# Antibody Fv variants against ribosomal protein bS20

The target was bS20 from Verrucomicrobiota, a protein of the small ribosomal subunit. Its site was a largely helical surface with a hydrophobic patch bordered by arginines.

Target sequence: MPNIKSAKRRMRSDEVKQTRNRGIKSSLKTAERRLDDAIKDGNKENTSSALKDVNSSYDRAAKHGVIHASKASRKKSRLAARANAAA

Starting Fv: VH: EVQLVQSGAEVKKPGSSVKVSCKASGGSLFFYAVSWVRQAPGQGLEWMGVIIPIVRVTNYAQKFQGRVTITADESTSTAYMELSSLRSEDTAVYYCARSLSIYSYLDYWGQGTLVTVSS VL: NFMLTQPHSVSESPGKTVTISCTRSSGSIDDNFVQWYQQRPGSAPTTVIYEDDQRPSGVPDRFSGSIDSSSNSASLTISGLKTEDEADYYCQSYDSSLGVRVFGGGTKLTVL

Co-folded model of the target and the binder:
């Protein structure tokens, strides 16, 4: 995977809107990492809270056309499955 | 043309909370990243955290985890930073700043809000 | 997290050239873009260099940025110094694994 600097140099001619959307998608990954960290820690309250937050963020991204609605649904389903599998 | 206008200076007691607002005029914050950066007297810039309002994703510097909450109100184009359990070392000027993405430079800054924490 | 280390102060005469360094303590300076901000007393910061070496519109071409991979550092160079350049200067980069911005400690530039 190319680092952020290398990828951004190749896409520097992209329009402002495309740059914003890539940044928004990257922030969704940050929300996913928080859920994964809460799962790793075994904290059920934090896991439930993080799952609610990341699901809301995916729903809003789909609502505003940043990602396709079907992708948001698949991500939410996979994230819920990960949270449910936690001990 | 775009301006970020912050709420006025505040004097707070230790242990209390402060909530600073940052309103955009001449544009919107909704599709942008909004960072909060503070500067203690005679000191350097310290990044506190960011919100991406369209998806309501936040990320905070570890130093402020548990004490800072950054929110946004789409209808008023306003971002907020709330810092709790205030201490004297939290005395600083607090800036909001906008960027196109979380890895873009901070292109517009608010005027700063002085928060003084004293007993 | 890593630190970005800058000299505390630098000074130089009008018309001369100054270079301000910004050294990254761990990880590579090449991993993420470096920004440079100028802050005059009593004012909010403004950007003078972004993405290592780019100037925003309105910033004079006597401001330049560079990266030195071998010393793991970034540099801001200001040529043809003017008294209006007297300010604090901050470098800033990113820890992309944590999604956070990291500022350098700042450099006070005095133009004598």
């Amino acid at each position: 995977m190319p680092n952020i600097k290398s990828a951004k140099r190749r896409m520097r001619s992209d329009e402002v809107k495309q740059t914003r959307n890539r940044g928004i998608k990257s922030s969704l990954k940050t929300a996913e990492r928080r859920l994964d960290d809460a799962i790793k820690d075994g904290n059920k309250e934090n896991t439930s809270s993080a799952l609610k937050d990341v699901n809301s963020s995916y729903d809003r991204a789909a609502k505003h056309g940043v990602i396709h609605a079907s992708k948001a649904s698949r991500k939410k389903s996979r994230l819920a499955a990960r949270a449910n599998a936690a001990a | 043309e775009v301006q970020l206008v912050q709420s006025g200076a505040e004097v707070k007691k230790p242990g209390s909370s402060v909530k600073v607002s940052c309103k955009a005029s001449g544009g919107s914050l909704f599709f942008y990243a909004v960072s909060w950066v503070r500067q203690a007297p005679g000191q350097g810039l310290e990044w506190m955290g960011v919100i991406i309002p369209i998806v309501r994703v936040t990320n905070y510097a570890q130093k402020f985890q548990g004490r800072v909450t950054i929110t946004a109100d789409e209808s008023t184009s306003t971002a907020y930073m709330e810092l709790s359990s205030l201490r004297s070392e939290d005395t600083a000027v607090y800036y909001c700043a906008r960027s196109l993405s979380i890895y873009s430079y901070l292109d517009y800054w608010g005027q700063g809000t002085l928060v003084t924490v004293s007993s | 997290n890593f630190m970005l280390t800058q000299p505390h102060s630098v000074s130089e005469s009008p018309g001369k050239t100054v270079t301000i360094s910004c050294t990254r303590s761990s990880g590579s300076i090449d991993d993420n873009f470096v920004q440079w901000y100028q802050q005059r007393p009593g004012s909010a910061p403004t950007t003078v260099i972004y993405e290592d070496d780019q100037r925003p519109s309105g910033v004079p071409d006597r401001f330049s940025g560079s990266i030195d991979s071998s010393s793991n550092s970034a540099s801001l160079t200001i040529s043809g110094l003017k008294t209006e350049d007297e300010a604090d200067y901050y470098c800033q980069s990113y820890d992309s694994s944590l999604g956070v911005r990291v500022f350098g400690g700042g450099t006070k530039l005095t133009v004598l």

All structures and outcomes here were computational predictions, untested by experiment. Binder residues are marked HC (heavy chain) or LC (light chain), and unmarked residues belong to the target. Numbering runs sequentially along each chain.

## Round 1

HC V55Y, HC T58S and HC S104A were introduced together. HC V55, in CDR-H2, had nestled against I24, L28, S57 and A61. The HC T58 backbone had hydrogen-bonded to R34, and HC S104 had grazed K8.

Following these mutations, the Fv was predicted to bind far more weakly, and the start remained the parent sequence. No reliable pose emerged. Tyrosine may have been too bulky for the valine's niche, though it was not tested alone.

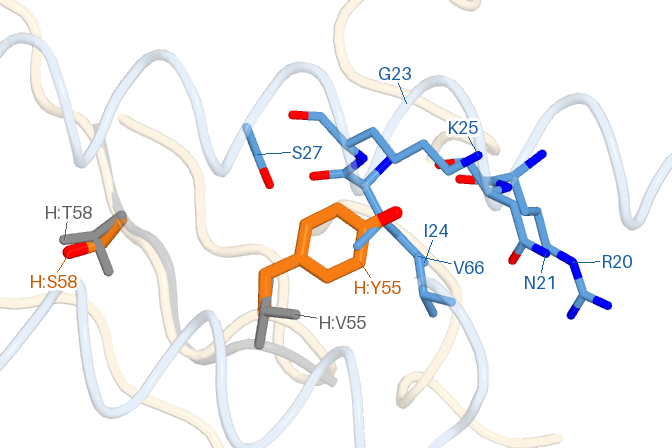
HC V55Y and HC T58S overlaid on the parent pose near I24 and S27, with old side chains gray, new ones orange and target residues blue. Each close-up shows one of several predicted models, with close polar atoms joined by dashes; the text goes by what most predictions agree on, which may be fewer bonds.

## Round 2

HC I102W replaced a CDR-H3 isoleucine that only brushed S26. With it applied, predicted binding was enhanced, and the variant became the parent sequence.

The tryptophan lay against S27 and T30. HC I52 also gained contact with I24, while HC N59 lost T30. The broad indole probably covered helix surface that isoleucine could not reach.

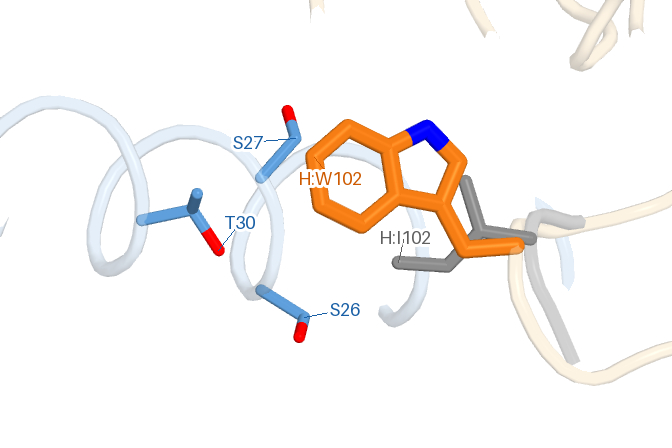
HC I102W with S26, S27 and T30.

## Round 3

HC N59E changed a CDR-H2 asparagine that hydrogen-bonded to R34. Modelled binding, given this mutation, dropped, so the parent sequence stood.

Glutamate formed a salt bridge with R34, but HC W102 lost its contact with T30. The new charge pair may not have repaid the lost packing.

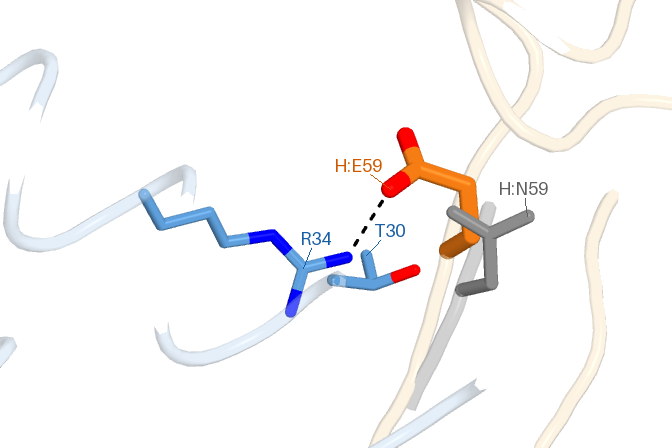
HC N59E with T30 and R34.

## Round 4

LC S96F replaced a CDR-L3 serine in faint contact with I4. The Fv carrying it roughly matched the parent sequence in predicted binding and was not kept. Phenylalanine settled against I4, suggesting that extra packing near the target's N-terminus was worth little.

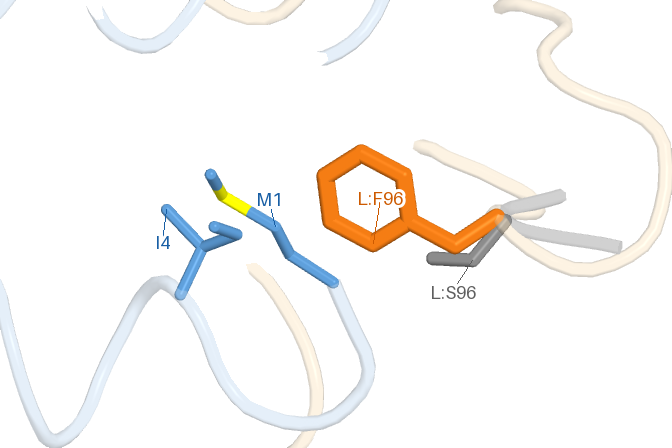
LC S96F with M1 and I4.

## Round 5

HC F31E was paired with HC I54L. HC F31, in CDR-H1, had leaned on R20. HC I54 had contacted I24 and H64, with a backbone hydrogen bond to R60. The pair read as a gain for computed binding and entered the parent sequence.

Glutamate kept the R20 packing and added a salt bridge, while leucine preserved the isoleucine's contacts. Charge pairing was a plausible explanation, but neither mutation was isolated.

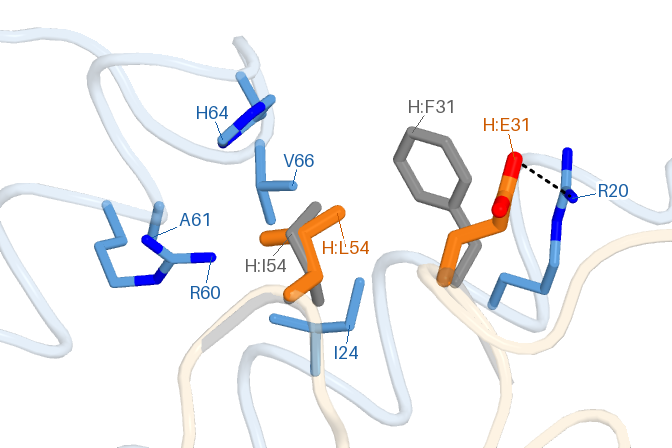
HC I54L and HC F31E with R20, I24, R60 and H64.

## Round 6

This round combined HC V55Q, HC S101W and LC F33D. HC V55 had occupied the patch around I24 and L28, HC S101 had skimmed T19 and G23, and LC F33 had rested against K5, K8 and R9.

The combination was expected to weaken binding greatly and was discarded. The Fv could not be placed with confidence. A polar amide on the hydrophobic patch was one possible cause, and crowding by tryptophan another.

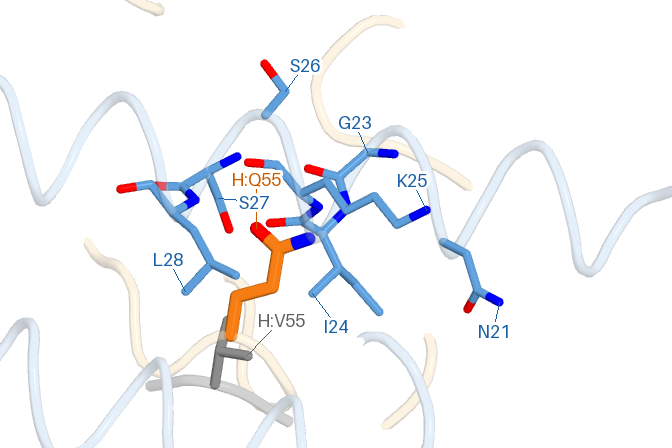
HC V55Q overlaid on the parent pose near I24, S27 and L28.

## Round 7

HC R56D, HC V57Y and LC N32M came next. HC R56 had lain against R60 despite their like charges, HC V57 had contacted S27, and LC N32 had brushed I4 and K5.

Following these mutations, the Fv bound far more weakly in the prediction, and the parent sequence was retained. No dependable pose was available to explain why. Aspartate should complement R60 in principle, but changing two adjacent residues may have disturbed CDR-H2.

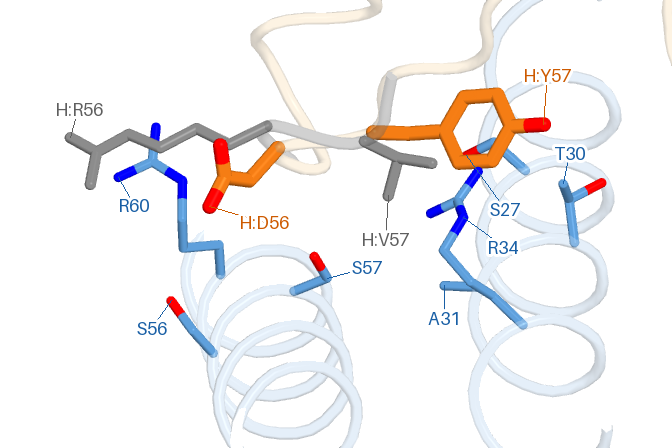
HC V57Y and HC R56D overlaid on the parent pose near S27, R34 and R60.

## Round 8

HC R56D was combined with HC L100T and LC D31L. HC R56 had adjoined R60, HC L100 had covered V16, T19 and R20, and LC D31 had grazed N3, I4 and K5.

With these applied, predicted binding was sharply reduced, and the set was dropped. Again no trustworthy pose resulted. Sharing HC R56D with round 7 made that mutation a suspect, although the shorter threonine could also have cost CDR-H3 packing.

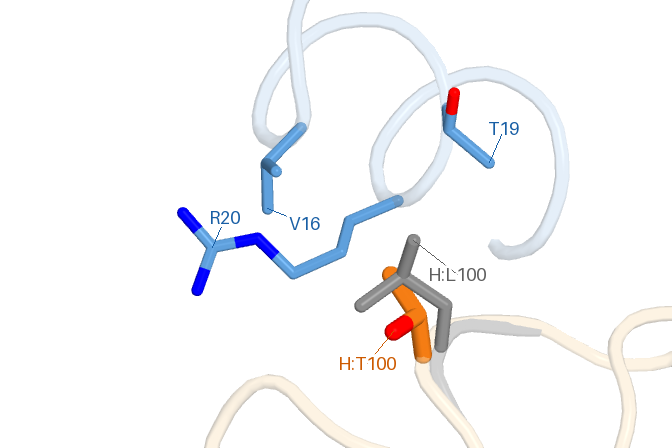
HC L100T overlaid on the parent pose near V16, T19 and R20.

## Round 9

The mutations were HC F30L, HC W102F and LC S96D. HC F30 had contacted H64, HC W102 had covered S27 and T30, and LC S96 had skimmed M1, P2 and I4. Computed binding, given these changes, fell, and none was kept.

Leucine only grazed R60 and H64, the other two new residues made no lasting contact, and HC I52 lost I24. The smaller HC side chains probably fell short of surfaces their predecessors had reached.

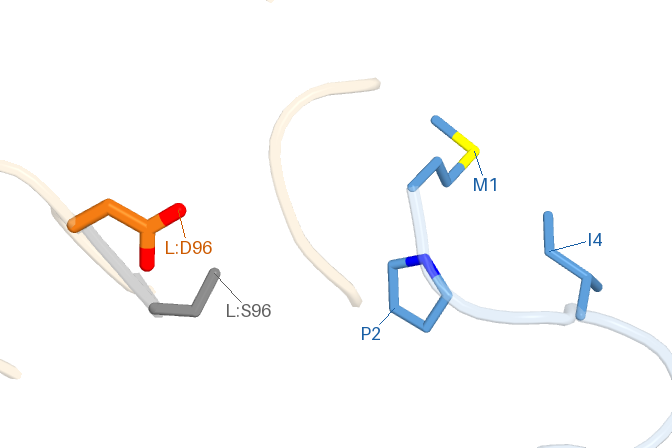
LC S96D with M1, P2 and I4.

## Round 10

HC L100Y accompanied LC S96M and LC S97N. HC L100 had spanned V16, T19 and R20, LC S96 had brushed the target's N-terminus, and LC S97 had lacked a stable partner. This Fv underperformed the parent sequence in modelled binding and was set aside.

Tyrosine retained only V16, methionine found no steady partner, and HC V55 lost its packing against S57. A new backbone hydrogen bond from LC N97 to R33 and renewed HC N59 contact with T30 did not compensate. Leucine may have fitted this helix better than a rigid ring.

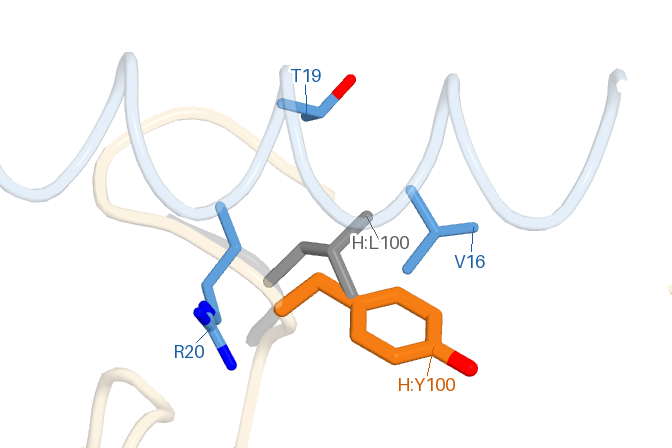
HC L100Y with V16, T19 and R20.

## Round 11

LC E51Q neutralized a CDR-L2 glutamate that held R12 through a salt bridge and a backbone hydrogen bond. It was a non-event for predicted binding and was not adopted. Glutamine made no persistent contact, so the R12 interactions appeared dispensable.

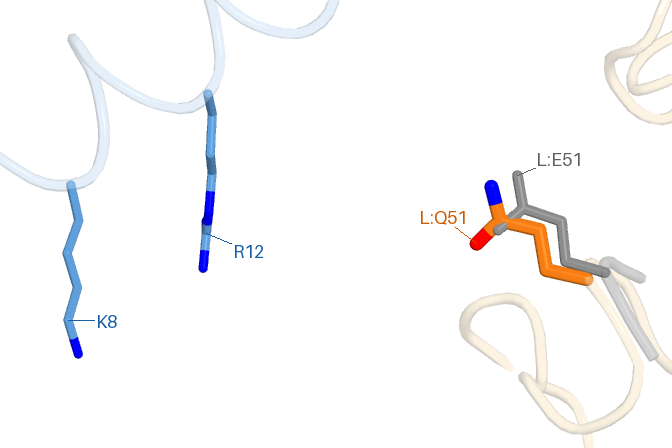
LC E51Q with K8 and R12.

## Round 12

HC V55E was paired with LC D30E. The valine had sat among I24, L28, S57 and A61, and the aspartate had formed a salt bridge with K5. The pair was expected to weaken binding severely and was rejected.

No credible pose was found. Since the LC change conserved charge, a carboxylate on the hydrophobic patch seemed the likelier cause, consistent with rounds 1 and 6.

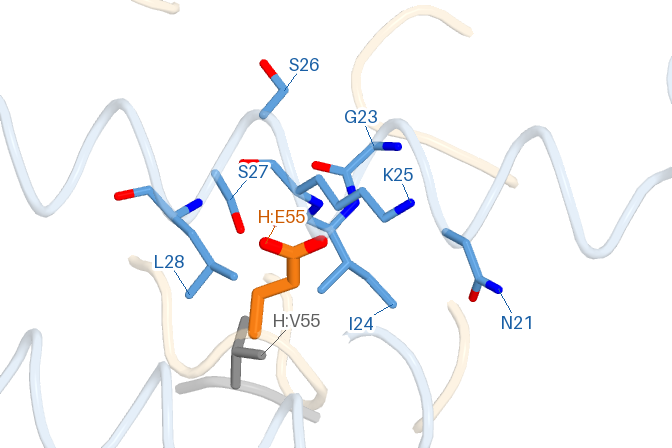
HC V55E overlaid on the parent pose near I24, S27 and L28.

## Round 13

LC S96D was tested alone, replacing the serine that skimmed M1, P2 and I4. Following it, the Fv was predicted to bind about as strongly as before, and the parent sequence stood.

Aspartate grazed I4 and K8. HC Y103 and LC N32 picked up contacts with K8, and LC E51 packed against R12, while HC L100 lost V16. This neutral result pointed to the HC mutations as the likely source of the loss in round 9.

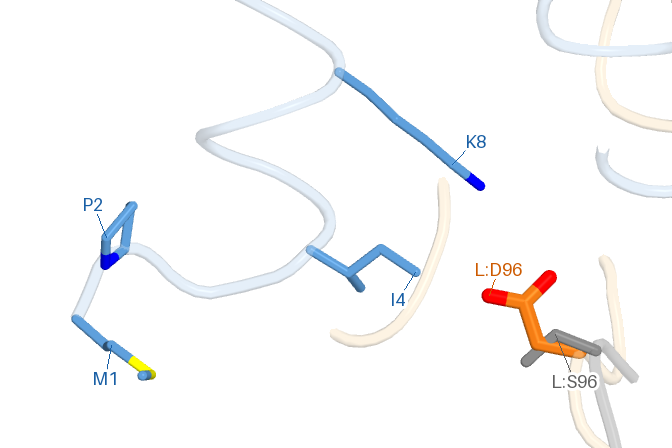
LC S96D with M1, P2, I4 and K8.

## Round 14

HC Y103W and LC S96W replaced a tyrosine resting on I4 and a serine brushing M1, P2 and I4. With both applied, modelled binding was roughly maintained, and neither was carried forward.

HC W103 lay against R22, G23 and S26, while LC W96 took over I4. The contacts did not explain why the added packing brought no gain.

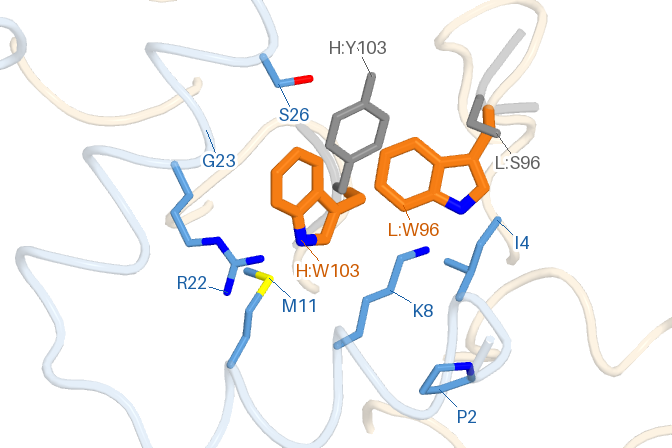
HC Y103W and LC S96W with I4, R22, G23 and S26.

## Round 15

LC D52E lengthened a CDR-L2 aspartate that formed salt bridges with K5 and R9. Predicted binding, given this mutation, stayed about level, leaving the parent sequence unchanged.

Glutamate held no steady contact, and HC L100 lost V16. As in round 11, LC charge pairs seemed to contribute little.

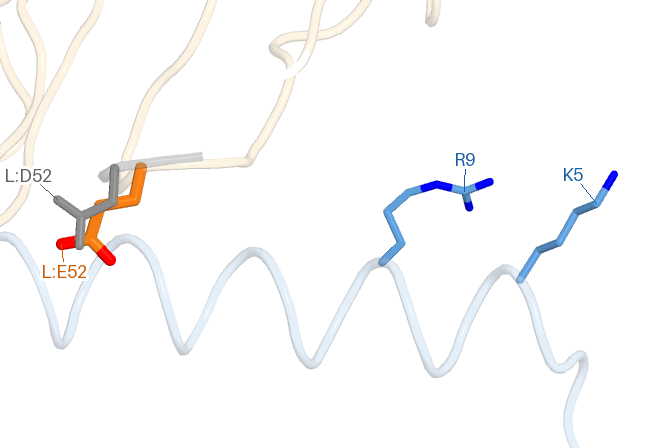
LC D52E with K5 and R9.

## Round 16

HC T58A, HC Y105P and LC F33H were combined. HC T58 had bonded to R34 through its backbone, HC Y105 had made no stable target contact, and LC F33 had lain against K5, K8 and R9. This Fv outperformed the parent sequence in predicted binding and replaced it.

Alanine kept the backbone bond, while proline and histidine had no lasting target partners. HC L100 lost V16, and LC E51 lost its R12 salt bridge. These contacts did not explain the gain. Proline might have stiffened CDR-H3, but no mutation was isolated.

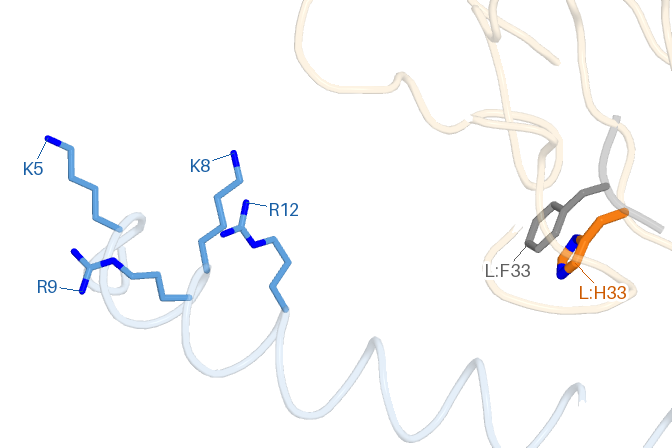
LC F33H with K5, K8, R9 and R12.

## Round 17

HC F30Q and HC L54W accompanied LC S96D. HC F30 had touched H64, HC L54 had fitted against I24, H64 and V66 with a backbone bond to R60, and LC S96 had grazed R33.

The set amounted to a large loss for computed binding and was discarded. It gave no reliable pose. With LC S96D neutral earlier, crowding by tryptophan or loss of the phenyl ring beside H64 seemed more likely causes.

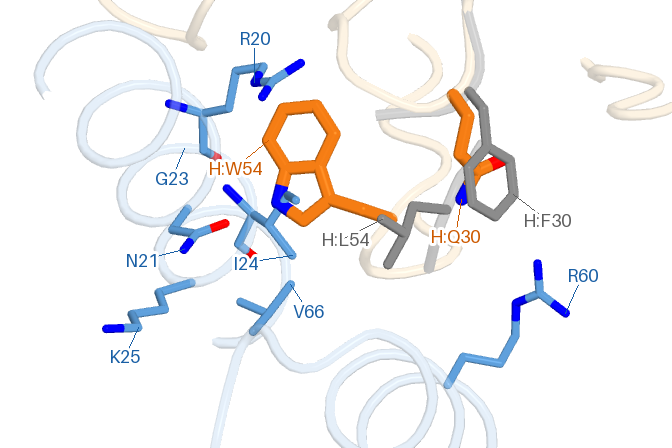
HC L54W and HC F30Q overlaid on the parent pose near I24, R60 and V66.

## Round 18

HC F30T, HC V57L and HC N59Y altered residues that had contacted H64, S27 and R34, respectively. The set was expected to weaken binding and was not kept.

The pose shifted, and threonine made no steady contact. Leucine reached S27, L28, A31 and S57. Tyrosine lay against S27, T30 and R34 and hydrogen-bonded to the S27 backbone, while HC W102 bonded to S26. However, HC I52 lost I24 and HC V55 lost L28, so the new contacts may have displaced more valuable ones.

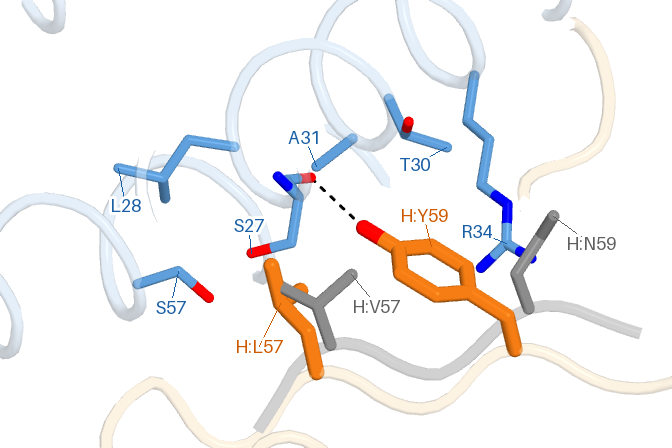
HC V57L and HC N59Y with S27, L28, T30, A31, R34 and S57.

## The best design and what the predictions favored

The round 16 variant ranked highest, far above the start in predicted binding. It carried HC F31E, HC I54L, HC T58A, HC I102W, HC Y105P and LC F33H.

Final sequence: VH: EVQLVQSGAEVKKPGSSVKVSCKASGGSLFEYAVSWVRQAPGQGLEWMGVIIPLVRVANYAQKFQGRVTITADESTSTAYMELSSLRSEDTAVYYCARSLSWYSPLDYWGQGTLVTVSS VL: NFMLTQPHSVSESPGKTVTISCTRSSGSIDDNHVQWYQQRPGSAPTTVIYEDDQRPSGVPDRFSGSIDSSSNSASLTISGLKTEDEADYYCQSYDSSLGVRVFGGGTKLTVL

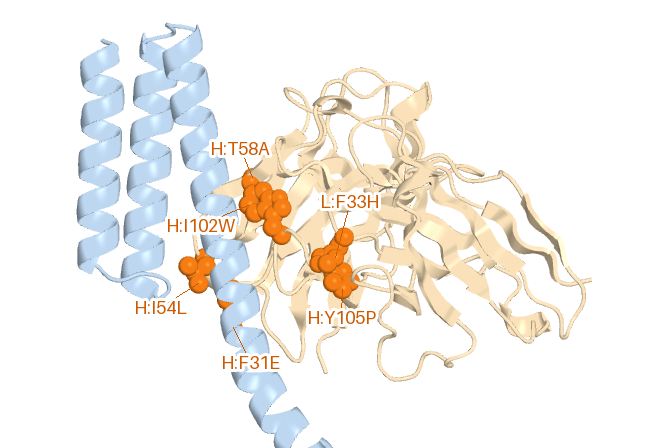
The final complex, with the target pale blue, the binder pale orange and side chains differing from the start as orange spheres.

The heavy chain carried the confidently modelled final interface. The predictions favored compact aliphatic residues in CDR-H2, with HC I52, HC L54 and HC V55 gathered around I24, and backbone hydrogen bonds from that loop to R34, S57 and R60. Around this core they favored tryptophan at HC 102 over S27 and T30, the only gain traced to a single mutation, and asparagine over glutamate at HC 59. Combined mutations also supported phenylalanine at HC 30 beside H64, an acid at HC 31 facing R20, and leucine at HC 100 against T19 and R20.

The predictions disfavored variants with bulky, polar or charged replacements for HC V55, tryptophan at HC 54 or aspartate at HC 56, although each came with other mutations. LC packing and salt bridges near the target's N-terminus mattered little. Even on this basic target, preserving the hydrophobic fit appeared more dependable than adding negative charge.